# Antibody Fv variants against a Pontibacter DUF7674 domain-containing protein

The binder covers a largely helical surface of a DUF7674 domain-containing protein from Pontibacter. Two tryptophans lie among glutamates and asparagines, and an adjoining loop presents a lysine and a tyrosine. All structures and outcomes here come from computation, not from an assay.

Target sequence: MLSEQESIEIMLKLFPEFKDKLEEHRDSWGDNKYEFGLEMAQFSSLAYDKIKSGTEEDIIKLADFAEQMLADGNEIVRWAVKYEYLENITNNDGERDFPIERFTKKLKPLSVEFCKELDKGWGTKTTGIY

Starting Fv: VH: QVQLQESGPGLVKPSETLSLTCTVSGFSLRLDSYHWVRQAPGKGLEWLGVIRLNGKTAYNTPFTSRLTISVDTSKNQFSLKLSSVTAADTAVYYCARMDLHQEFHWGQGTLVTVSS VL: EIVLTQSPDFQSVTPKEKVTITCRASQSIIYLLHWYQQKPDQSPKLLIKHADTLESGIPSRFSGSGSGTDFTLTINSLEAEDAATYYCQQVYPYPFTFGQGTKLEIK

Predicted structure:
Amino acid sequence: MLSEQESIEIMLKLFPEFKDKLEEHRDSWGDNKYEFGLEMAQFSSLAYDKIKSGTEEDIIKLADFAEQMLADGNEIVRWAVKYEYLENITNNDGERDFPIERFTKKLKPLSVEFCKELDKGWGTKTTGIY
Amino acid sequence: QVQLQESGPGLVKPSETLSLTCTVSGFSLRLDSYHWVRQAPGKGLEWLGVIRLNGKTAYNTPFTSRLTISVDTSKNQFSLKLSSVTAADTAVYYCARMDLHQEFHWGQGTLVTVSS
Amino acid sequence: EIVLTQSPDFQSVTPKEKVTITCRASQSIIYLLHWYQQKPDQSPKLLIKHADTLESGIPSRFSGSGSGTDFTLTINSLEAEDAATYYCQQVYPYPFTFGQGTKLEIK
Repeated sequence: MLSEQESIEIMLKLFPEFKDKLEEHRDSWGDNKYEFGLEMAQFSSLAYDKIKSGTEEDIIKLADFAEQMLADGNEIVRWAVKYEYLENITNNDGERDFPIERFTKKLKPLSVEFCKELDKGWGTKTTGIY
Repeated sequence: QVQLQESGPGLVKPSETLSLTCTVSGFSLRLDSYHWVRQAPGKGLEWLGVIRLNGKTAYNTPFTSRLTISVDTSKNQFSLKLSSVTAADTAVYYCARMDLHQEFHWGQGTLVTVSS
Repeated sequence: EIVLTQSPDFQSVTPKEKVTITCRASQSIIYLLHWYQQKPDQSPKLLIKHADTLESGIPSRFSGSGSGTDFTLTINSLEAEDAATYYCQQVYPYPFTFGQGTKLEIK
């Protein structure tokens, strides 16, 4: 199973520019385990920007990242990709000038299943997965 | 530091709508979320629901038919409306902001009494 | 929905004693649990975040431990000002939930 550190390494391989956000938090990392959730939330902000103005290749990477973390991540990684990544991104559904379908239509089965679970809980319908 | 303050009528008649507003010192991060929690006298804390700045909401299951949370970013406010109230809805109502660390930053709370 | 069950519901304690409060989740919440202190007519005050991390400005006599389903708040050498009601809260999925509370009184 992928650890928190291994997941950060994957983020940096996919998007080297994420390094700047990650360096802002490195001095606070120590053994504080909730910092991984914050780093995932920062990565979700990068995903938001790429969905607005990035390439289709960028969006594929972001969708496949979610599926890989759900499939291969440890318990913390799976929690973070659900609630600090997928939920954060899809909470912008319906925002003007946010083309969420670029992302949601590329989601793989585990990611789609989770977004449907969120929708049942909150009475919503994530655009592009039904 | 973000400050939150609840306001609204302290007394509401049964069957009417409870309406509260939370004034925030300034909406800050896109990823922050804004919550309502209540506490009936002598009872525990009960999460009611959440809104994000884009208007997306989620409600606790018992309240889905009666609760509306809304936001007005031009006024730095988010609001709660709870319809068809009964004496069971008498509580202190708190607004709160949840930050990126998943911590609640609470308002002072306001008591709302449902009585004829 | 994740149910949080605290124990005990109430405890009358002598100053300087060690106090232990437990919170059990109906399913794993990893470490995504907060502890709050609430005094009469006040908002809840965060003590411990994410099971074991002491909030800034909280006295070091407070500590938290646990993961998965079983969590503990410990007060080492209780002070009179610690008389309050204590709540655990899970922040794993919506709906967020709280334990029913533990009231501590000073003998």

The prefixes H: and L: mark the binder's heavy and light chains, and unprefixed residues belong to the target. Numbering is sequential along each chain.

Initially, the light chain covers Lys33 and Tyr34 in the loop and the helical residues Glu75, Ile76 and Trp79. CDR-H3 reaches Tyr34, Leu38 and Trp79, while CDR-H2 lies against Asn91 and Trp122.

## L:T53Q and L:Y94R

Our model suggests that these mutations greatly enhance recognition of the target. In CDR-L2, L:Thr53 only grazes the target loop, whereas the longer glutamine hydrogen-bonds to Asn32 and rests against Tyr34. In CDR-L3, L:Arg94 preserves the tyrosine's packing against Trp122 and adds a salt bridge to Glu87. Arginine plausibly suits this site because it can lie along a ring while pairing with a carboxylate.

Elsewhere, H:Arg52 also pairs with Glu87, and new hydrogen bonds join H:Gln102 to Glu84 and L:Asp52 to Tyr34. Neither mutation can be credited alone, and both enter the working design.

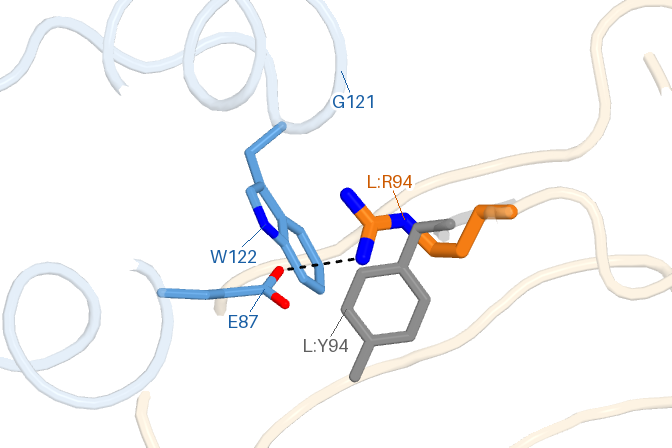
L:Y94R beside Glu87, Gly121 and Trp122, with the old side chain gray, the new one orange and target residues blue. In every panel, a dashed line is a polar contact in that particular model; a bond that most other predictions lack is treated as absent in the text.

## H:T57V, H:A58I and L:Y31I

Computationally, this variant binds less favorably than the working design. In CDR-H2, H:Val57 remains peripheral, and H:Ile58 extends the alanine's Trp122 contact to Gly121. In CDR-L1, L:Tyr31 lies against Tyr34 and Ile76, but isoleucine only brushes Ile76. L:His50 and L:Asp52 also lose contacts with Tyr34, so removing the ring may loosen the grip on the loop. The variant is set aside.

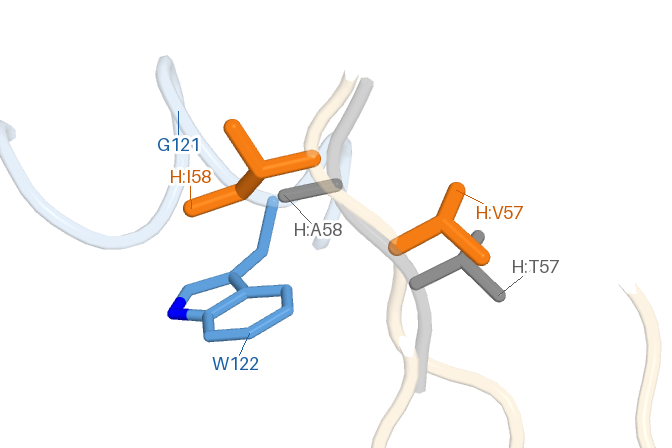
H:A58I and H:T57V near Gly121 and Trp122.

## H:Q102K and L:L32W

If this pair is tested, it is expected to come out behind the working design. In CDR-H3, H:Lys102 stays against Trp79 and turns the glutamine's hydrogen bond to Glu84 into a salt bridge. In CDR-L1, L:Trp32 meets Trp79 as leucine does. However, L:Ser28 loses its bond to Glu75 and L:Ile30 leaves Ile76, perhaps because the bulky indole displaces CDR-L1. Neither mutation is kept.

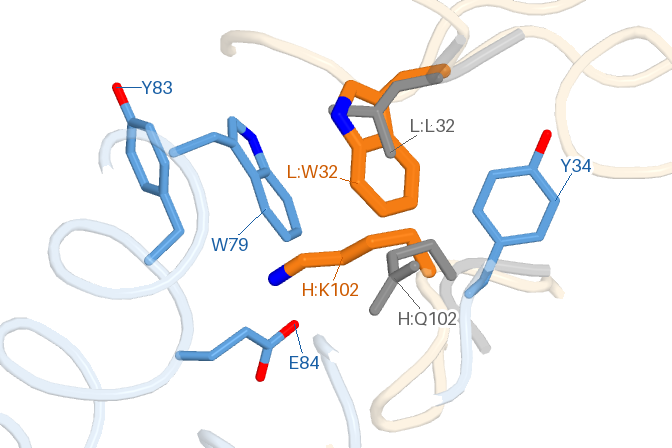
H:Q102K and L:L32W with Tyr34, Trp79, Tyr83 and Glu84.

## H:H101Y, L:S28R and L:Y31V

If these mutations are introduced, binding is predicted to weaken sharply. In CDR-H3, H:Tyr101 retains the histidine's contacts with Trp29 and Leu38. In CDR-L1, L:Arg28 replaces a hydrogen bond to Glu75 with a salt bridge, while L:Val31 gives up the tyrosine's packing against Tyr34 and Ile76. H:Arg52 also loses its pairing with Glu87. The missing ring is again a plausible cause, although it is not isolated. The working design stands.

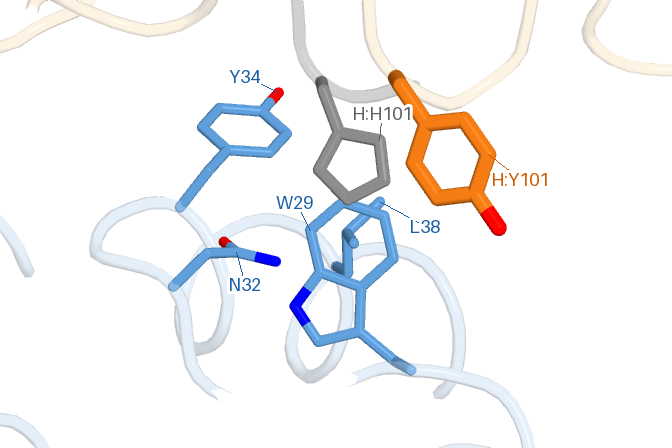
H:H101Y among Trp29, Asn32, Tyr34 and Leu38.

## H:Q102R

Our model suggests that H:Q102R enhances recognition of the target. The glutamine touches Trp79 and hydrogen-bonds to Glu84. Arginine lies against both Trp79 and Tyr34, forms a salt bridge with Glu84, and hydrogen-bonds to Tyr34 and the Tyr83 backbone. The light chain also gains packing against Lys33 and Tyr34.

The flat guanidinium group offers an aromatic-friendly face and several hydrogen-bond donors, which may matter more than charge alone. The mutation joins the working design.

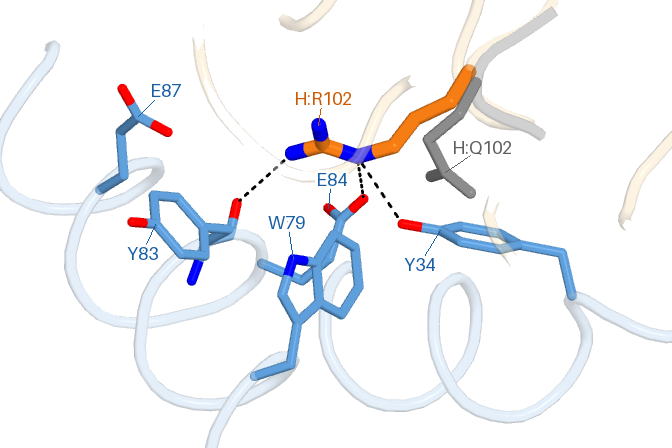
H:Q102R with Tyr34, Trp79, Tyr83, Glu84 and Glu87.

## L:H50L, L:Q53K and L:Y92H

Computationally, this variant compares very unfavorably with the working design. In CDR-L2, L:Leu50 meets Glu35 instead of the histidine's partners, Lys33 and Tyr34. L:Lys53 scarcely reaches the loop and lacks the glutamine's bond to the Lys33 backbone. In CDR-L3, L:His92 stays against Trp79, but the backbone hydrogen bond made by L:Tyr92 disappears. H:Arg102 and L:Leu32 also lose packing against Tyr34, suggesting a broadly disturbed fit to the loop. None of the mutations is retained.

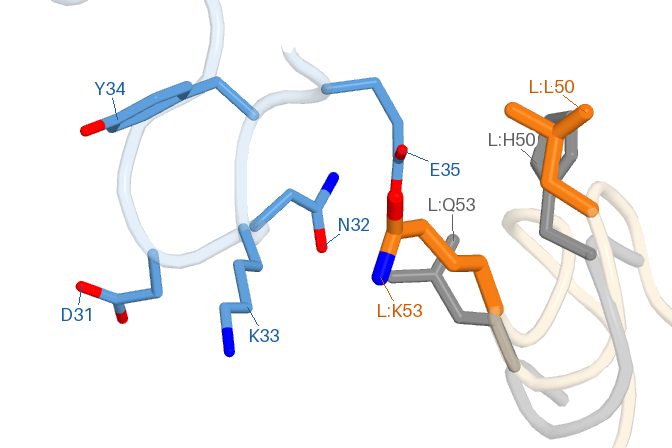
L:Q53K and L:H50L along the loop from Asp31 to Glu35.

## H:R30K

If H:R30K is tested, the prediction is that it falls behind the working design. In CDR-H1, H:Arg30 hydrogen-bonds to Ser45, whereas lysine finds no stable partner in this variant. Across the interface, L:His50 and L:Gln53 lose contact with Lys33, although H:Asn54 gains a bond to Asn91. In this background, conserving the charge appears insufficient. The working design is unchanged.

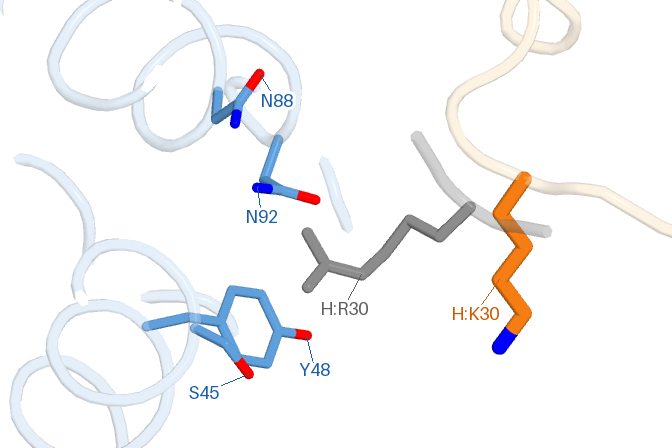
H:R30K near Ser45, Tyr48, Asn88 and Asn92.

## L:Q53L

If L:Q53L is introduced, binding is expected to weaken. The glutamine rests against Asn32 and Lys33 and hydrogen-bonds to the Lys33 backbone. Leucine, whose side chain cannot form that bond, settles against Tyr34, while H:Arg102 and L:Leu32 lose their packing on the same ring. This single substitution suggests that the loop's exposed backbone is better matched by an amide than by a hydrocarbon. L:Gln53 stays.

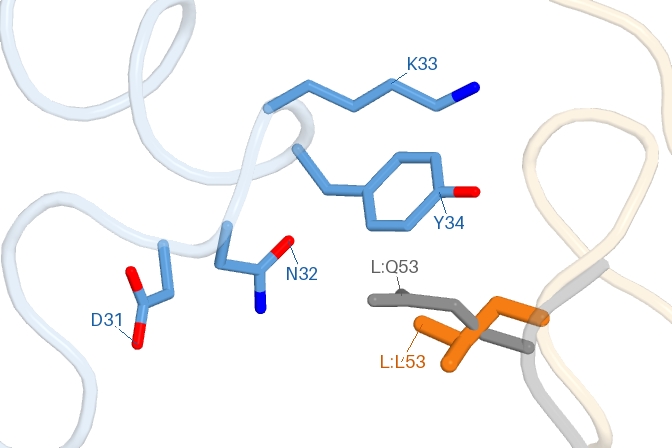
L:Q53L beside Asp31, Asn32, Lys33 and Tyr34.

## H:T57S

Our model suggests that H:T57S has essentially no effect on recognition. Threonine and serine both make only glancing contact with Trp122, so the extra methyl group probably contributes little. The working design keeps threonine.

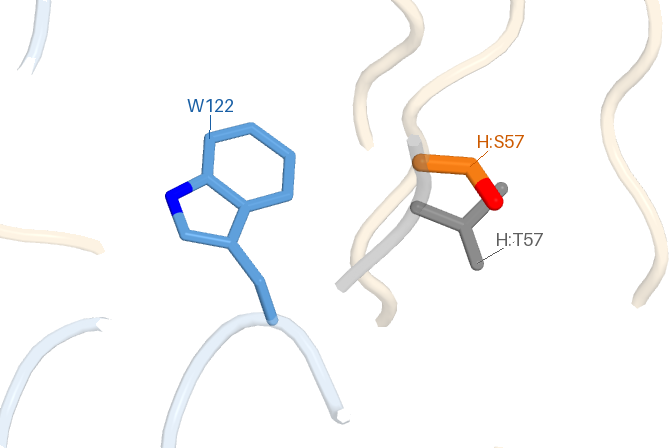
H:T57S next to Trp122.

## H:L29N, H:R30K and H:H101S

Computationally, this variant binds more favorably than the working design. In CDR-H1, neither H:Leu29 nor its replacement steadily contacts the target, and H:Lys30 bonds to Asn92 in place of the arginine's Ser45. The small H:Ser101 sits against Tyr34, giving up the histidine's contacts with Asn32 and Leu38. H:Asn54 gains a bond to Asn91, while H:Arg102 loses its Glu84 salt bridge and L:Tyr92 its backbone bond to Trp79.

These exchanges do not clearly explain the gain. Because H:R30K alone is unfavorable, its companions apparently alter or outweigh its effect. All three mutations are carried forward.

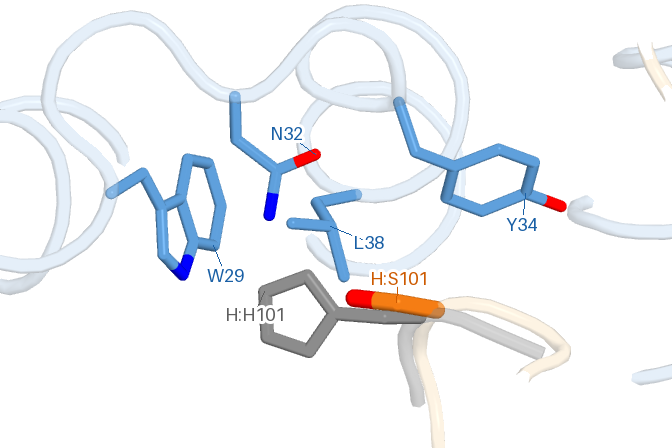
H:H101S among Trp29, Asn32, Tyr34 and Leu38.

## H:V50Y and H:R102M

If this pair is tested, it is predicted to come out far behind the working design. In CDR-H2, H:Tyr50 contacts Trp122 just as valine does. H:Met102 keeps only Tyr34 of the two rings that arginine spans, and H:Ser101 and L:Tyr31 lose their packing against Tyr34. Breaking the link between Tyr34 and Trp79 may be responsible, though crowding by the larger H:Tyr50 cannot be excluded. Both mutations are dropped.

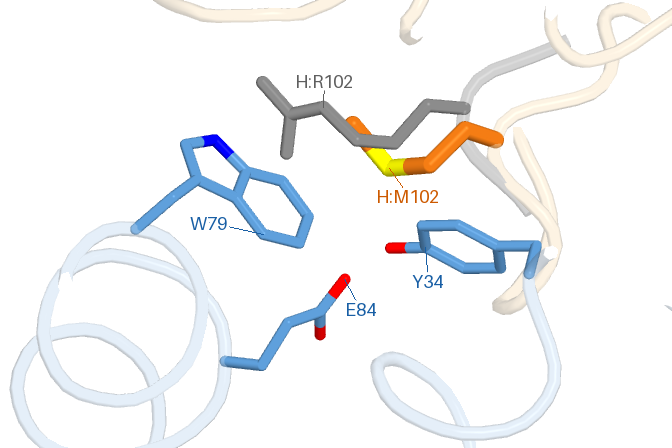
H:R102M with Tyr34, Trp79 and Glu84.

## L:H50Y and L:Q53W

If these mutations are introduced, modelled binding weakens greatly. L:Tyr50 contacts Glu35 rather than Lys33 and Tyr34. L:Trp53 takes over those two residues but lacks the glutamine's bonds to the Asp31 and Lys33 backbone. H:Ser101 and H:Arg102 no longer rest against Tyr34, and gains elsewhere, including a restored Glu84 salt bridge, do not compensate. The larger rings probably disrupt a close polar fit, and neither is adopted.

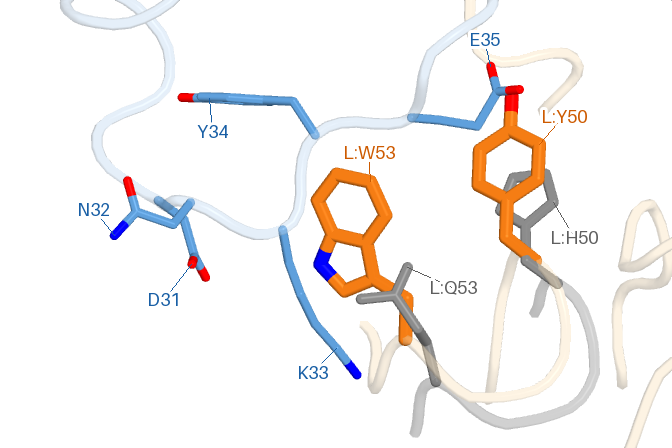
L:Q53W and L:H50Y along the loop from Asp31 to Glu35.

## H:A58H and L:L32F

Our model suggests that this pair leaves recognition about the same. H:His58 adds Gly121 to the alanine's Trp122 contact, and L:Phe32 adds Ile76 to the leucine's contacts with Tyr34 and Trp79. Meanwhile, H:Ser101 and L:Tyr31 lose packing against Tyr34, so gains and losses may cancel. The pair is not carried forward.

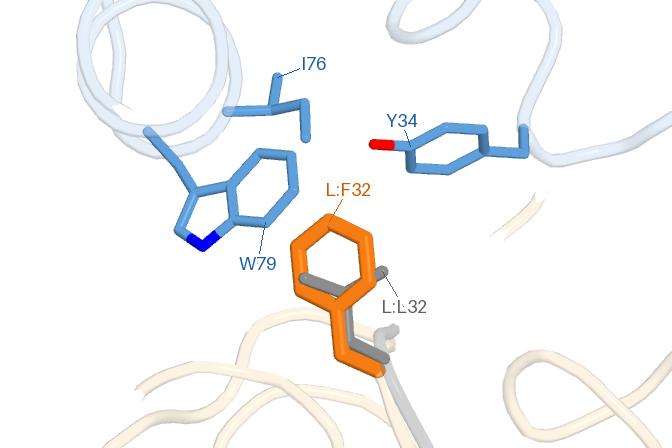
L:L32F beside Tyr34, Ile76 and Trp79.

## H:A58I and H:S101Y

Computationally, this variant binds comparably to the working design. H:Ile58 again reaches Gly121 as well as Trp122. H:Tyr101 exchanges the serine's Tyr34 contact for Asn32 and Leu38, and H:Glu103 gains a hydrogen bond to Asn32. Together, the larger side chains seem to be accommodated without net benefit. The working design retains alanine and serine.

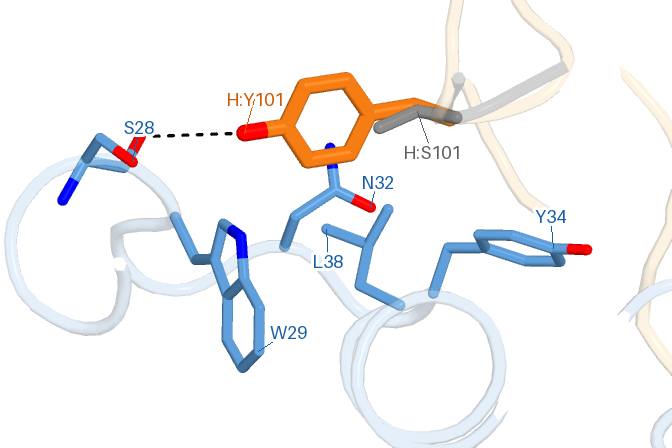
H:S101Y among Trp29, Asn32, Tyr34 and Leu38.

## H:S101D, L:Y31D and L:Y92A

If this variant is tested, it is expected to trail the working design by a wide margin. H:Asp101 trades packing against Tyr34 for a hydrogen bond to Asn32. L:Asp31 only skims Lys33, whereas tyrosine covers Lys33, Tyr34 and Ile76, and L:Ala92 loses most of the contact with Trp79. H:Arg102 regains its Glu84 salt bridge. Removing two aromatic rings probably costs substantial packing, and the added carboxylates may be unwelcome on this acidic surface. The variant is discarded.

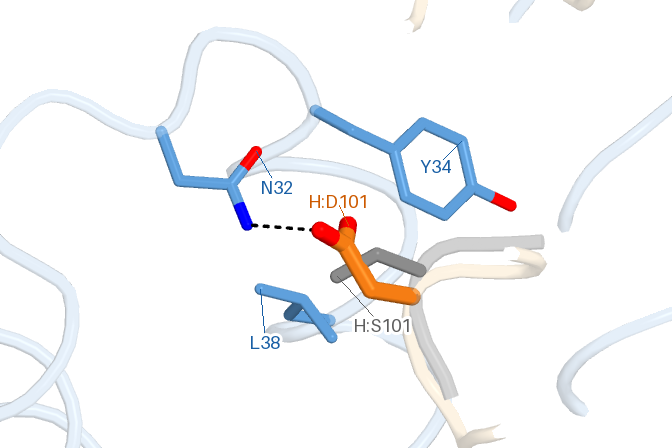
H:S101D near Asn32, Tyr34 and Leu38.

## The resulting design

The best design overall carries H:L29N, H:R30K, H:H101S, H:Q102R, L:T53Q and L:Y94R. It is predicted to bind far better than the starting Fv, and its interface is modelled with confidence.

Final Fv: VH: QVQLQESGPGLVKPSETLSLTCTVSGFSNKLDSYHWVRQAPGKGLEWLGVIRLNGKTAYNTPFTSRLTISVDTSKNQFSLKLSSVTAADTAVYYCARMDLSREFHWGQGTLVTVSS VL: EIVLTQSPDFQSVTPKEKVTITCRASQSIIYLLHWYQQKPDQSPKLLIKHADQLESGIPSRFSGSGSGTDFTLTINSLEAEDAATYYCQQVYPRPFTFGQGTKLEIK

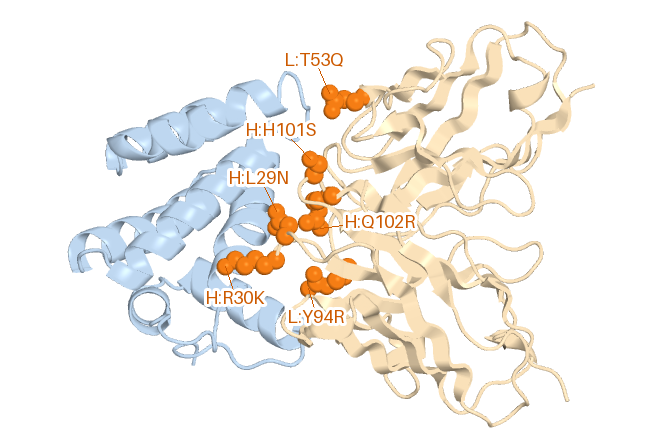
The final complex, with the target pale blue, the binder pale orange and side chains that differ from the start as orange spheres.

## What the target wants from a binder

The predictions favor a binder that holds Tyr34 and Trp79 together. H:Arg102 and L:Leu32 span both rings, L:Ile30 and L:Tyr92 add packing against Trp79, and L:Tyr31 links the target loop to Ile76. Along the loop, they favor moderately sized polar residues: L:Gln53 for backbone hydrogen bonds, L:His50 for packing, and L:Asp52 opposite Lys33. Single substitutions directly support H:Arg102 and L:Gln53.

At Glu87 and Trp122, the favored design uses L:Arg94 and H:Arg52, each combining a salt bridge with packing against the indole. H:Asn29, H:Lys30 and H:Ser101 are supported only as a set. H:Thr57 accepts serine, and H:Ala58 and H:Ser101 appear to tolerate larger residues without gain.

The predictions disfavor leucine in place of L:Gln53. They also disfavor every variant that replaces L:Tyr31, L:His50 or L:Tyr92, although those mutations always come with others. An added salt bridge to Glu75 or Glu84 does not appear to make up for disturbed packing around Tyr34, Ile76 and Trp79.